# Editing an antibody Fv against KhpA

The target is the RNA-binding protein KhpA from Candidatus Levybacteria: MKDKLVTLVKSIVEQEDKVEVEESSEGGVVNLTIKVDPEEIGKVIGKGGKVIKSLRNVMKIAAMKQNIKVFVNLAENPQ

The starting Fv, with heavy (HC) and light (LC) chains each numbered sequentially: VH: EVQLQQSGAELVKPGASVKLSCTASGFNIKSYYIHWVKQRPEQGLEWIGRIYPKNGNTRYDPKFQGKATITADTSSNSAYLQVSSLTSEDTAVYYCARLSTQTLVLDYWGQGTSVTVSS VL: DIQMTQTTSSLSASLGDRVTISCRASQDASDLVNWYQQKPDGTVKLLIYYADVLQSGVPSRFSGSGSGTDYSLTISNLEQEDVATYFCQQFKKYPYTFGGGTKLEIK

Co-folded model of the target and the binder:
């Protein structure tokens, strides 16, 4: 799960070396938190949130195939 | 149900300090940034700063550095705003709000606490 | 800092009207702009985020638009419950900043 999301986010941003995904599990649910260069958070969100919605949909499909539940979160660092 | 319950109205004298509380229900404050916003009478909203209660990390608007102090207590599921050296400029309603981890927007707000600084 | 300007401080309209509230950022906000409603009792609710995404539970007569430095909130079919002050807010850069607000009244 984590590595797939890292690959997807790296394809969206220019500062690939600043892409991190933090994984945590709680109650059988996997939480993935995206961290990018603060100046590039808008690229991960996309107009109308369309990019982050697409990332969530891709990760949801992948999670279903493994019978796990995944949530994709954003790190708080808007600058 | 997600709620932020703020402490009651305060009437305080110039030069004093006040400490306002914001208690969460329906979620664990530990995992969410809590923001504080000021509104003077008949005026707009001013962002004061925010805290991440899990580690206590804060960030402030420079205008409030030294004036405002944001703290949290994860055991009581609460965040606090202290405003020091009160003047008439500190007469305002103070709001707390939760930052969504999914959107990075302030999705739930407390009801606000009125602070009146009077001579 | 990014300054947010709402040049209209108050606005009066009739029930059923369509109103548009403008907000300008001093520099590109990259659609990282929210709209809030503050009712007369002080209650604050998120209406719109990312410039044009409607928050869950908000009536569809509210809509947002804009990009770059120019953003707007539109209320169609104005209802009495829409009497409130409306604020835009940018969250691209710290400090977060709000517009001065537009007070909407029904005449």
């Amino acid at each position: 799960m984590k590595d797939k999301l890292v690959t997807l986010v790296k394809s969206i941003v220019e500062q690939e070396d600043k892409v991190e995904v933090e994984e945590s599990s709680e109650g059988g649910v996997v939480n993935l938190t995206i961290k990018v260069d603060p100046e590039e958070i808008g690229k991960v969100i996309g107009k109308g949130g369309k990019v982050i919605k697409s990332l969530r949909n891709v990760m949801k499909i992948a999670a279903m195939k493994q019978n796990i539940k995944v949530f994709v979160n954003l790190a708080e660092n808007p600058q | 149900e997600v709620q932020l319950q703020q402490s009651g109205a305060e009437l305080v004298k110039p030069g004093a300090s006040v400490k306002l509380s914001c208690t969460a229900s329906g979620f664990n404050i530990k995992s969410y940034y809590i923001h504080w916003v000021k509104q003077r009478p008949e005026q707009g909203l001013e962002w004061i700063g925010r805290i991440y209660p899990k580690n206590g990390n804060t960030r402030y608007d420079p205008k409030f550095q030294g004036k405002a102090t944001i703290t949290a207590d994860t055991s009581s599921n609460s965040a606090y705003l202290q405003v020091s050296s009160l003047t008439s400029e500190d007469t305002a309603v103070y709001y707390c709000a939760r930052l969504s981890t999914q959107t990075l927007v302030l999705d739930y707000w407390g009801q606000g606490t009125s602070v009146t600084v009077s001579s | 800092d990014i300054q947010m300007t709402q040049t209209t401080s108050s606005l009066s309209a009739s029930l059923g009207d369509r109103v548009t509230i403008s907000c300008r950022a001093s520099q590109d906000a990259s659609d990282l702009v929210n709209w809030y409603q503050q009712k007369p009792d002080g209650t604050v609710k998120l209406l719109i985020y990312y410039a044009d995404v409607l928050q869950s539970g908000v009536p569809s007569r509210f809509s947002g638009s804009g990009s770059g430095t120019d953003y707007s909130l539109t209320i169609s079919n104005l209802e009495q419950e829409d009497v409130a002050t409306y604020f835009c807010q940018q969250f691209k850069k710290y400090p977060y900043t709000f517009g001065g607000g537009t007070k909407l009244e029904i005449k």

All structures and binding effects here come from computation rather than experiment.

## LC Tyr50 and the target's glycine-rich loop

Trial 1 makes LC Y50L and D52E. LC Tyr50 rests against target Ile45, Gly48 and Gly49, while LC Asp52 grazes target Lys47 and Gly48. The pair is expected to hurt relative to the starting design, our baseline. No reliable pose emerges, but leucine may cover the exposed glycine backbone less well than a flat ring.

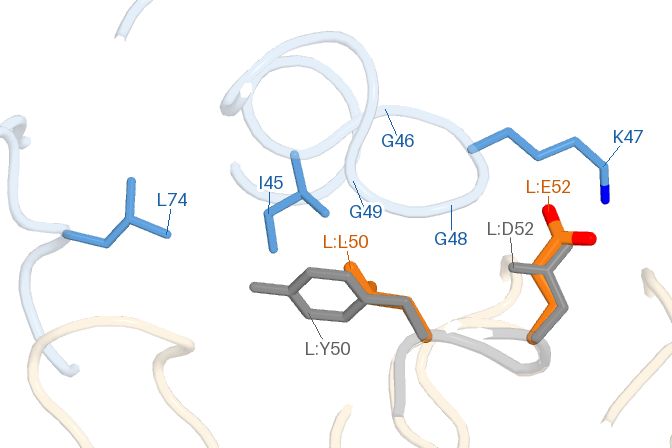
LC Y50L and D52E overlaid on the baseline pose near target Ile45 to Gly49, with old side chains gray, new ones orange and target residues blue. Dashes in these pictures mark polar contacts in a single prediction; some don't hold up in repeat predictions, and the text doesn't count them.

Trial 2 combines HC Y33R with LC Y50S and Y94G. Besides the ring on the glycine loop, this replaces two tyrosines that lie against target Glu76. The set is predicted to diminish binding. Its placement is uncertain, plausibly because so much aromatic surface disappears at once.

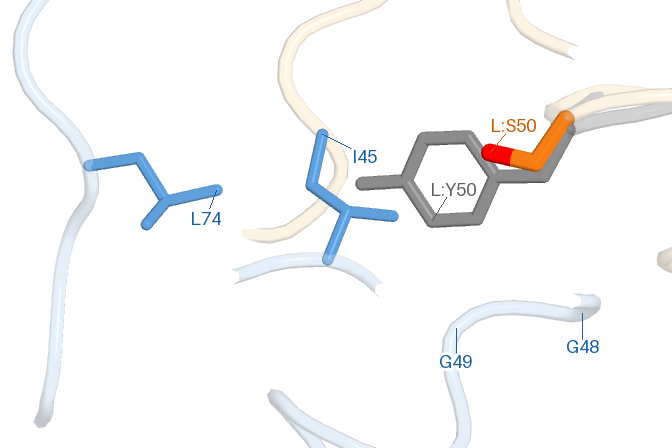
LC Y50S overlaid on the baseline pose beside target Ile45, Gly48 and Gly49.

Trial 3 makes LC Y50Q alone, again replacing the ring over target Ile45 and the glycines. It is predicted to be harmless but no improvement, so the baseline stays. The pose shifts, and LC Gln50 leans on target Lys47 instead. Tyrosine therefore seems replaceable, though perhaps not within the original arrangement.

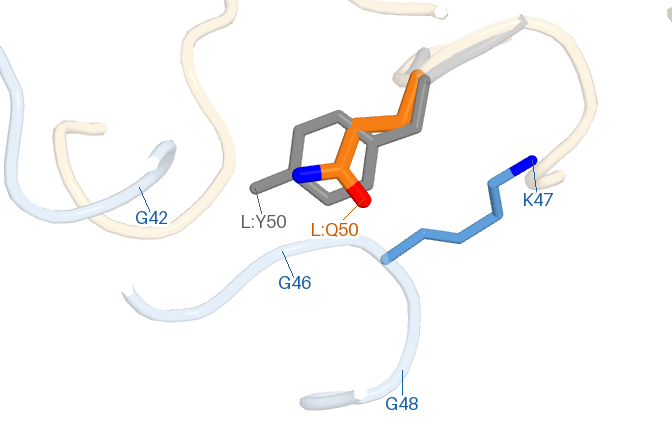
LC Y50Q near target Gly42, Gly46, Lys47 and Gly48, with the old binder overlaid on the new pose.

Trial 4 makes LC Y50L, F91W and Y94H. LC Tyr50 covers the glycine loop, LC Phe91 has no consistent partner, and LC Tyr94 hydrogen-bonds to target Glu76. The variant is inferior by the score and cannot be placed reliably. Either lost tyrosine, or the bulkier tryptophan, could be responsible.

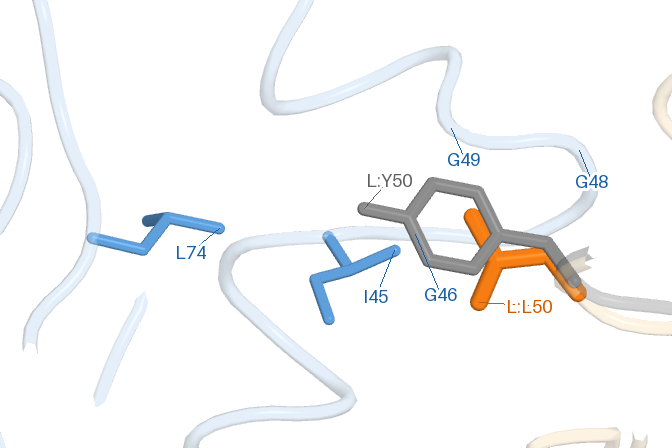
LC Y50L overlaid on the baseline pose near target Ile45, Gly46, Gly48 and Gly49.

## Around target Glu76

Trial 5 isolates LC Y94R, replacing a tyrosine that both touches and hydrogen-bonds to target Glu76. The edit is predicted to be harmful, and no dependable pose results. Arginine complements glutamate's charge, but its long, flexible chain probably cannot reproduce the ring's fit.

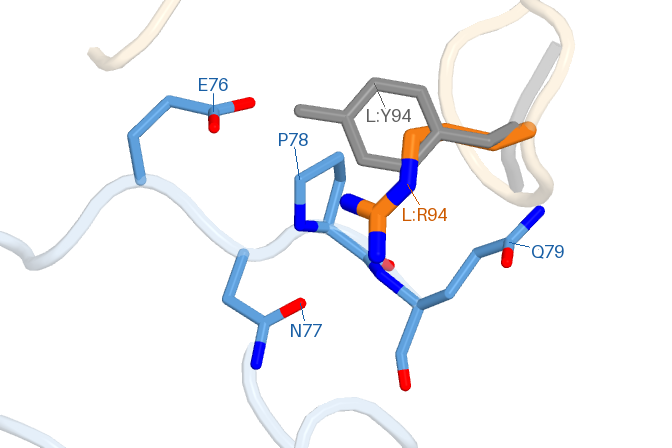
LC Y94R overlaid on the baseline pose beside target Glu76 to Gln79.

Trial 6 pairs LC K93N with Y96M. LC Lys93 only brushes target Glu39, whereas LC Tyr96 hydrogen-bonds to target Glu76. Together they are expected to hurt. The new contacts are uncertain, but methionine cannot donate that hydrogen bond, a plausible cost.

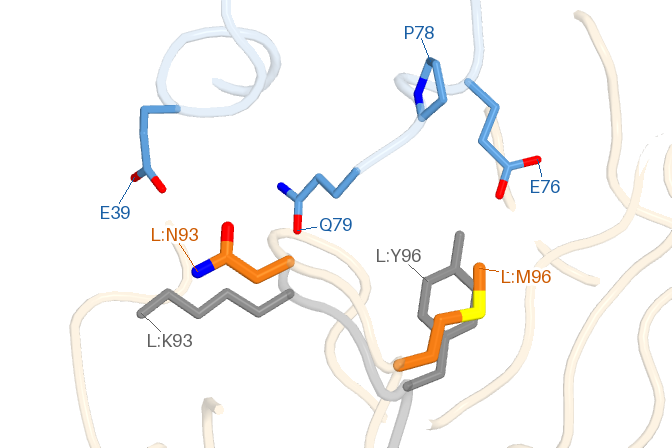
LC K93N and Y96M with target Glu39, Glu76, Pro78 and Gln79.

Trial 7 makes HC R59S, HC L99Y and LC Y50K. HC Arg59 skims target Asn77 and Gln79, HC Leu99 presses on target Glu76, and LC Tyr50 covers the glycine loop. This combination is predicted to diminish binding. Without a trustworthy pose, crowding near the glutamate and loss of the LC ring are only candidate explanations.

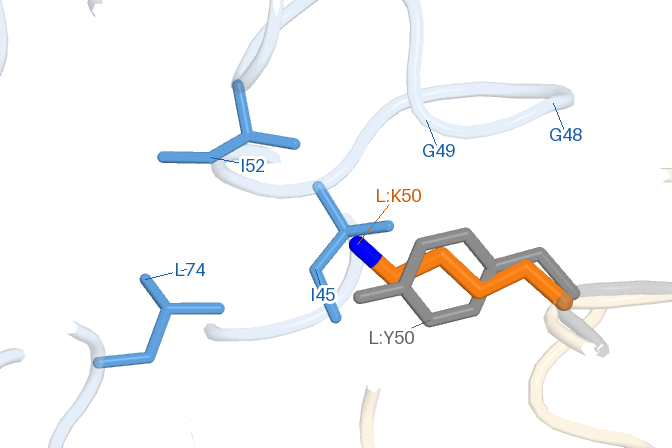
LC Y50K overlaid on the baseline pose near target Ile45, Gly48, Gly49 and Ile52.

## HC CDR3 and the target's strand

Trial 8 makes HC T101P. The threonine sits against target Asn73 and shares a backbone hydrogen bond with target Leu74, both in a strand. The edit is predicted to boost binding greatly and enters the baseline. Proline keeps both contacts, and HC Arg50 gains a hydrogen bond to the backbone of target Glu76. Proline's ring restricts backbone rotation, so it may hold the loop in a shape that suits the strand.

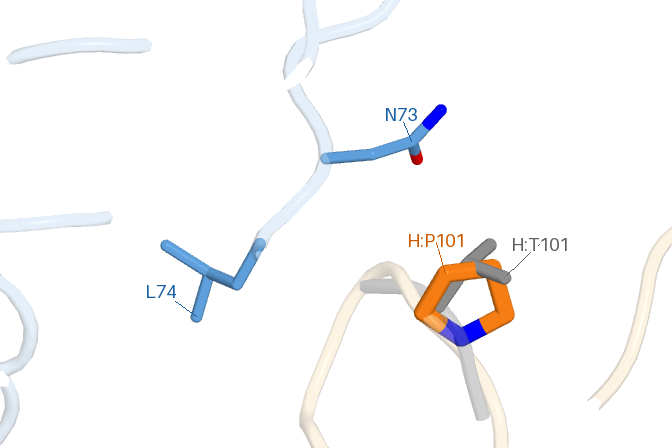
HC T101P beside target Asn73 and Leu74.

Trial 9 combines HC Q102L and LC D52E. HC Gln102 hydrogen-bonds through its backbone to target Arg56, and LC Asp52 lies at the fringe of target Lys47 and Gly48. The result is far inferior by the score, with no reliable pose. Leucine could in principle keep a backbone bond, so the contacts leave this drop unexplained.

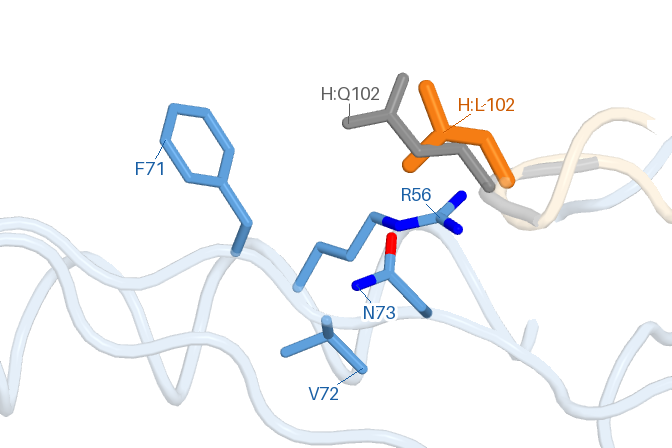
HC Q102L with target Arg56, Phe71, Val72 and Asn73.

Trial 10 makes LC V53R and Y96H. LC Val53 touches target Gly48, while LC Tyr96 bonds to target Glu76 and rests on Pro78. The pair is expected to hurt badly, and its placement is unclear. Arginine may be too large beside the glycine loop, or histidine too short to reach the glutamate.

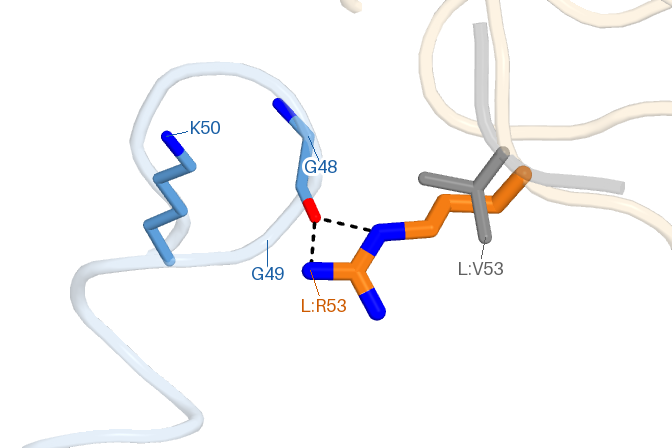
LC V53R near target Gly48, Gly49 and Lys50.

Trial 11 makes HC P101A, replacing the proline against target Asn73 and Leu74. It is predicted to be very harmful. Alanine keeps those contacts, and HC Leu104 picks up target Ala75, but HC Arg50 loses its bond to the target Glu76 backbone and LC Tyr50 slips off target Gly48. This suggests that proline's value lies in shaping the loop and the wider fit.

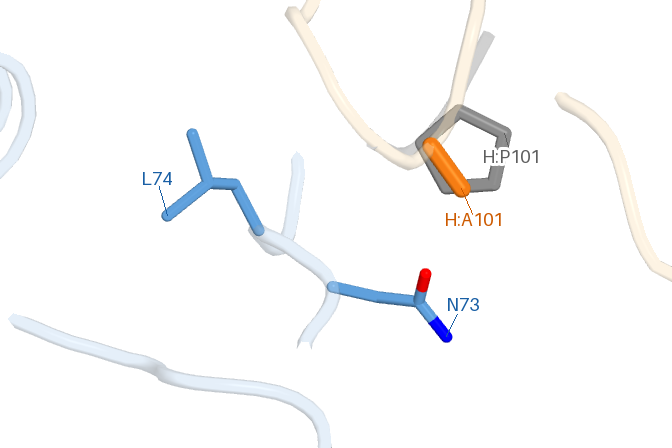
HC P101A beside target Asn73 and Leu74.

## The LC loops and the target's charged residues

Trial 12 makes LC S30G, D31N and D52N. LC Ser30 has no regular contact, LC Asp31 forms a salt bridge with target Lys47, and LC Asp52 grazes target Lys47 and Gly48. The trio is expected to help and is carried forward. LC Asn31 trades the bridge for a hydrogen bond to the backbone of target Gly46, and LC Tyr96 settles against target Glu76. Neutral amides may suit this loop's exposed backbone better than acids, though no single edit can take the credit.

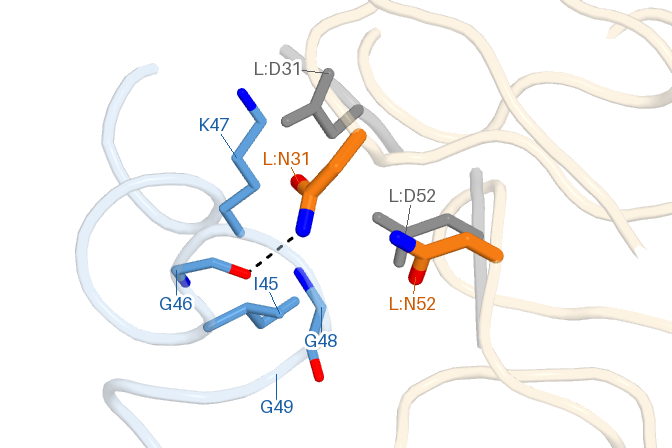
LC D31N and D52N beside target Ile45 to Gly49.

Trial 13 pairs HC T103Y with LC N31D. HC Thr103 has no stable target contact, and LC Asn31 bonds to target Gly46. The edits are predicted to diminish binding sharply. The salt bridge to target Lys47 returns, HC Tyr103 brushes target Arg56, and LC Tyr94 picks up target Asn77. Losing the backbone bond or accommodating a bulky tyrosine may outweigh these gains.

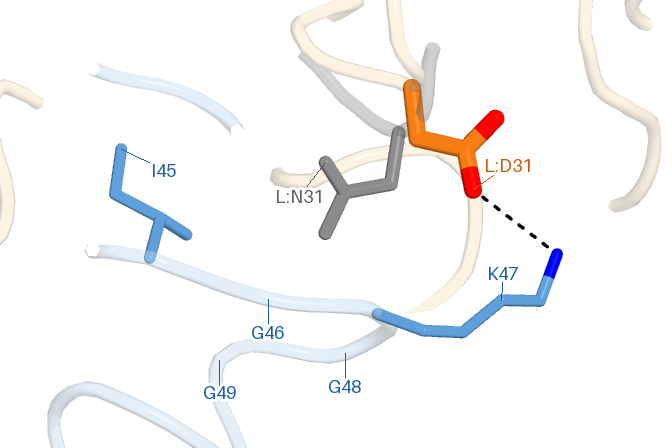
LC N31D beside target Ile45 to Gly49.

Trial 14 makes LC F91M and K93R, where the old residues only skim target Ile45 and Glu39, respectively. The variant is superior by the score and becomes the baseline. LC Arg93 forms a salt bridge with target Glu39, while LC Met91 has no lasting target contact. Arginine's longer reach is a likely reason, although methionine could contribute indirectly.

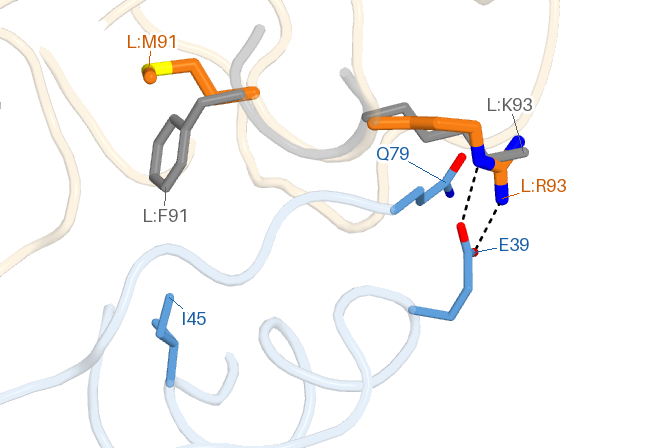
LC K93R and F91M with target Glu39, Ile45 and Gln79.

Trial 15 makes LC Y94F, removing just the hydroxyl from a tyrosine that hydrogen-bonds to target Glu76. This is predicted to be harmful. The ring still touches that glutamate and also meets target Asn77, but the bond is gone and LC Leu32 loses contact with target Ile45. Taken with LC Y94R, this suggests the position needs both ring and hydroxyl.

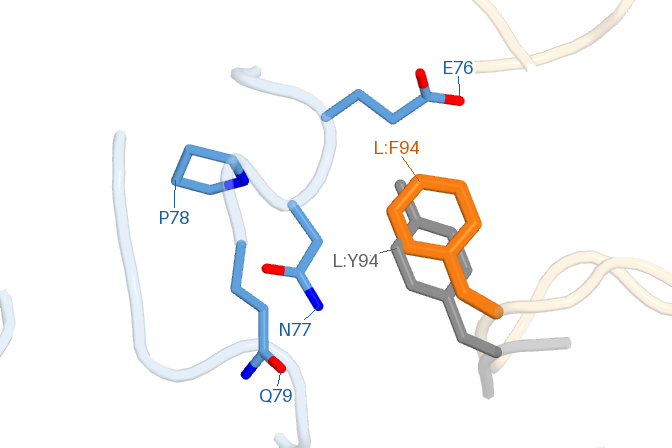
LC Y94F beside target Glu76 to Gln79.

## HC positions 101 and 102

Trial 16 combines HC P101Q, HC Q102W and LC Y94M. The old residues meet the target's strand, Arg56 and Glu76, respectively. The set is expected to hurt severely, and it yields no credible pose. A looser loop and the missing tyrosine could both contribute, leaving tryptophan's effect unknown.

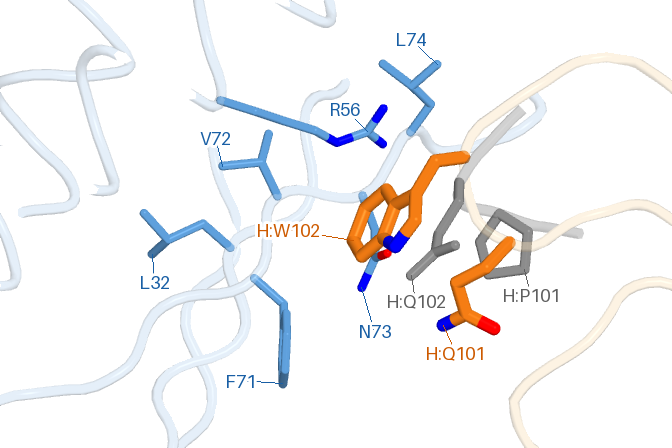
HC Q102W and P101Q overlaid on the baseline pose near target Arg56 and Phe71 to Leu74.

Trial 17 makes HC P101D and LC L32V. The proline lies along target Asn73 and Leu74, and the leucine rests on target Ile45 in a helix. By the score, the variant is far inferior. Its contacts are uncertain, but aspartate lacks proline's rigidity, and valine may fall short of the helix.

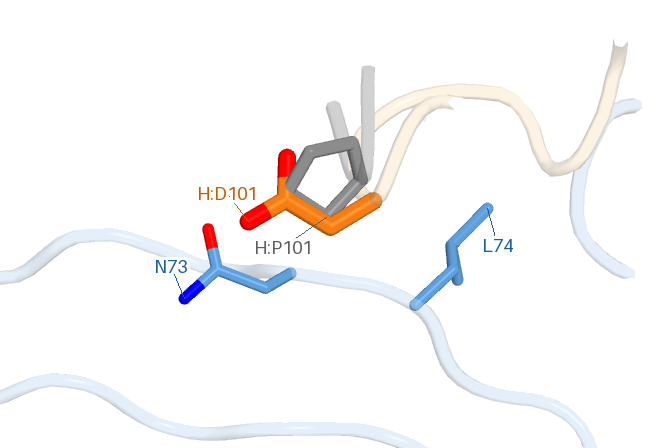
HC P101D beside target Asn73 and Leu74.

Trial 18 makes HC P101N, HC Q102R and LC R93K, replacing partners of the target's strand, Arg56 and Glu39. These edits are predicted to diminish binding greatly. HC Asn101 keeps the strand contacts. HC Arg102 keeps its backbone bond and adds a hydrogen bond to the backbone of target Val72, but presses its positive charge against target Arg56.

The salt bridge to target Glu39 disappears, and target Glu76 loses its backbone bonds to HC Tyr33 and Arg50 and its packing with LC Tyr94. Repulsion, loop flexibility and the lost bridge may all play a part.

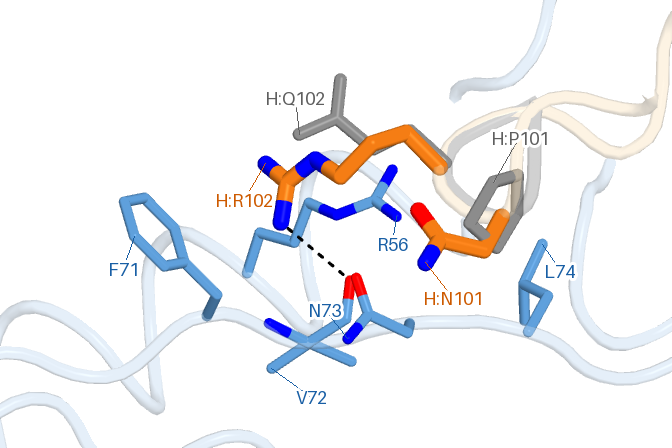
HC Q102R and P101N with target Arg56 and Phe71 to Leu74.

## What KhpA wants from a binder

The best design comes from trial 14 and carries HC T101P with LC S30G, D31N, D52N, F91M and K93R. It is far superior to the start by the score, and its interface is confidently modelled.

Its sequence is: VH: EVQLQQSGAELVKPGASVKLSCTASGFNIKSYYIHWVKQRPEQGLEWIGRIYPKNGNTRYDPKFQGKATITADTSSNSAYLQVSSLTSEDTAVYYCARLSPQTLVLDYWGQGTSVTVSS VL: DIQMTQTTSSLSASLGDRVTISCRASQDAGNLVNWYQQKPDGTVKLLIYYANVLQSGVPSRFSGSGSGTDYSLTISNLEQEDVATYFCQQMKRYPYTFGGGTKLEIK

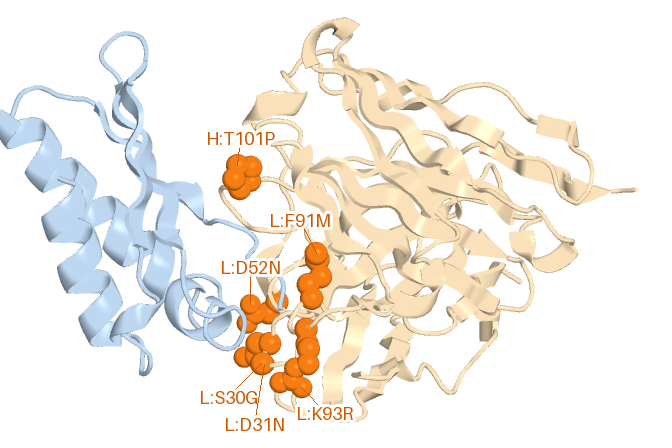
The whole final complex, with the target pale blue, the binder pale orange and side chains that differ from the start as orange spheres.

The predictions most clearly favor proline at HC 101, against the target's strand. Nearby, HC Gln102 bonds through its backbone to target Arg56, and HC Leu104 supplies hydrophobic contact with target Ile41 and Leu74.

They also favor keeping target Glu76 enclosed by the positive charge of HC Arg50, the packing of HC Leu99, and hydrogen-bonding tyrosines at HC 33, LC 94 and LC 96. Only LC 94 is tested alone, and neither arginine nor phenylalanine matches tyrosine there.

Along the target's helix and glycine loop, the best model retains packing from LC Leu32, Tyr50 and Val53, although glutamine at LC 50 is tolerated in a different pose. Combined edits point more tentatively to neutral amides at LC 31 and 52 and arginine at LC 93, facing target Glu39.

The predictions argue against replacing the proline, stripping tyrosines from around target Glu76 and, less certainly, placing positive charge beside target Arg56.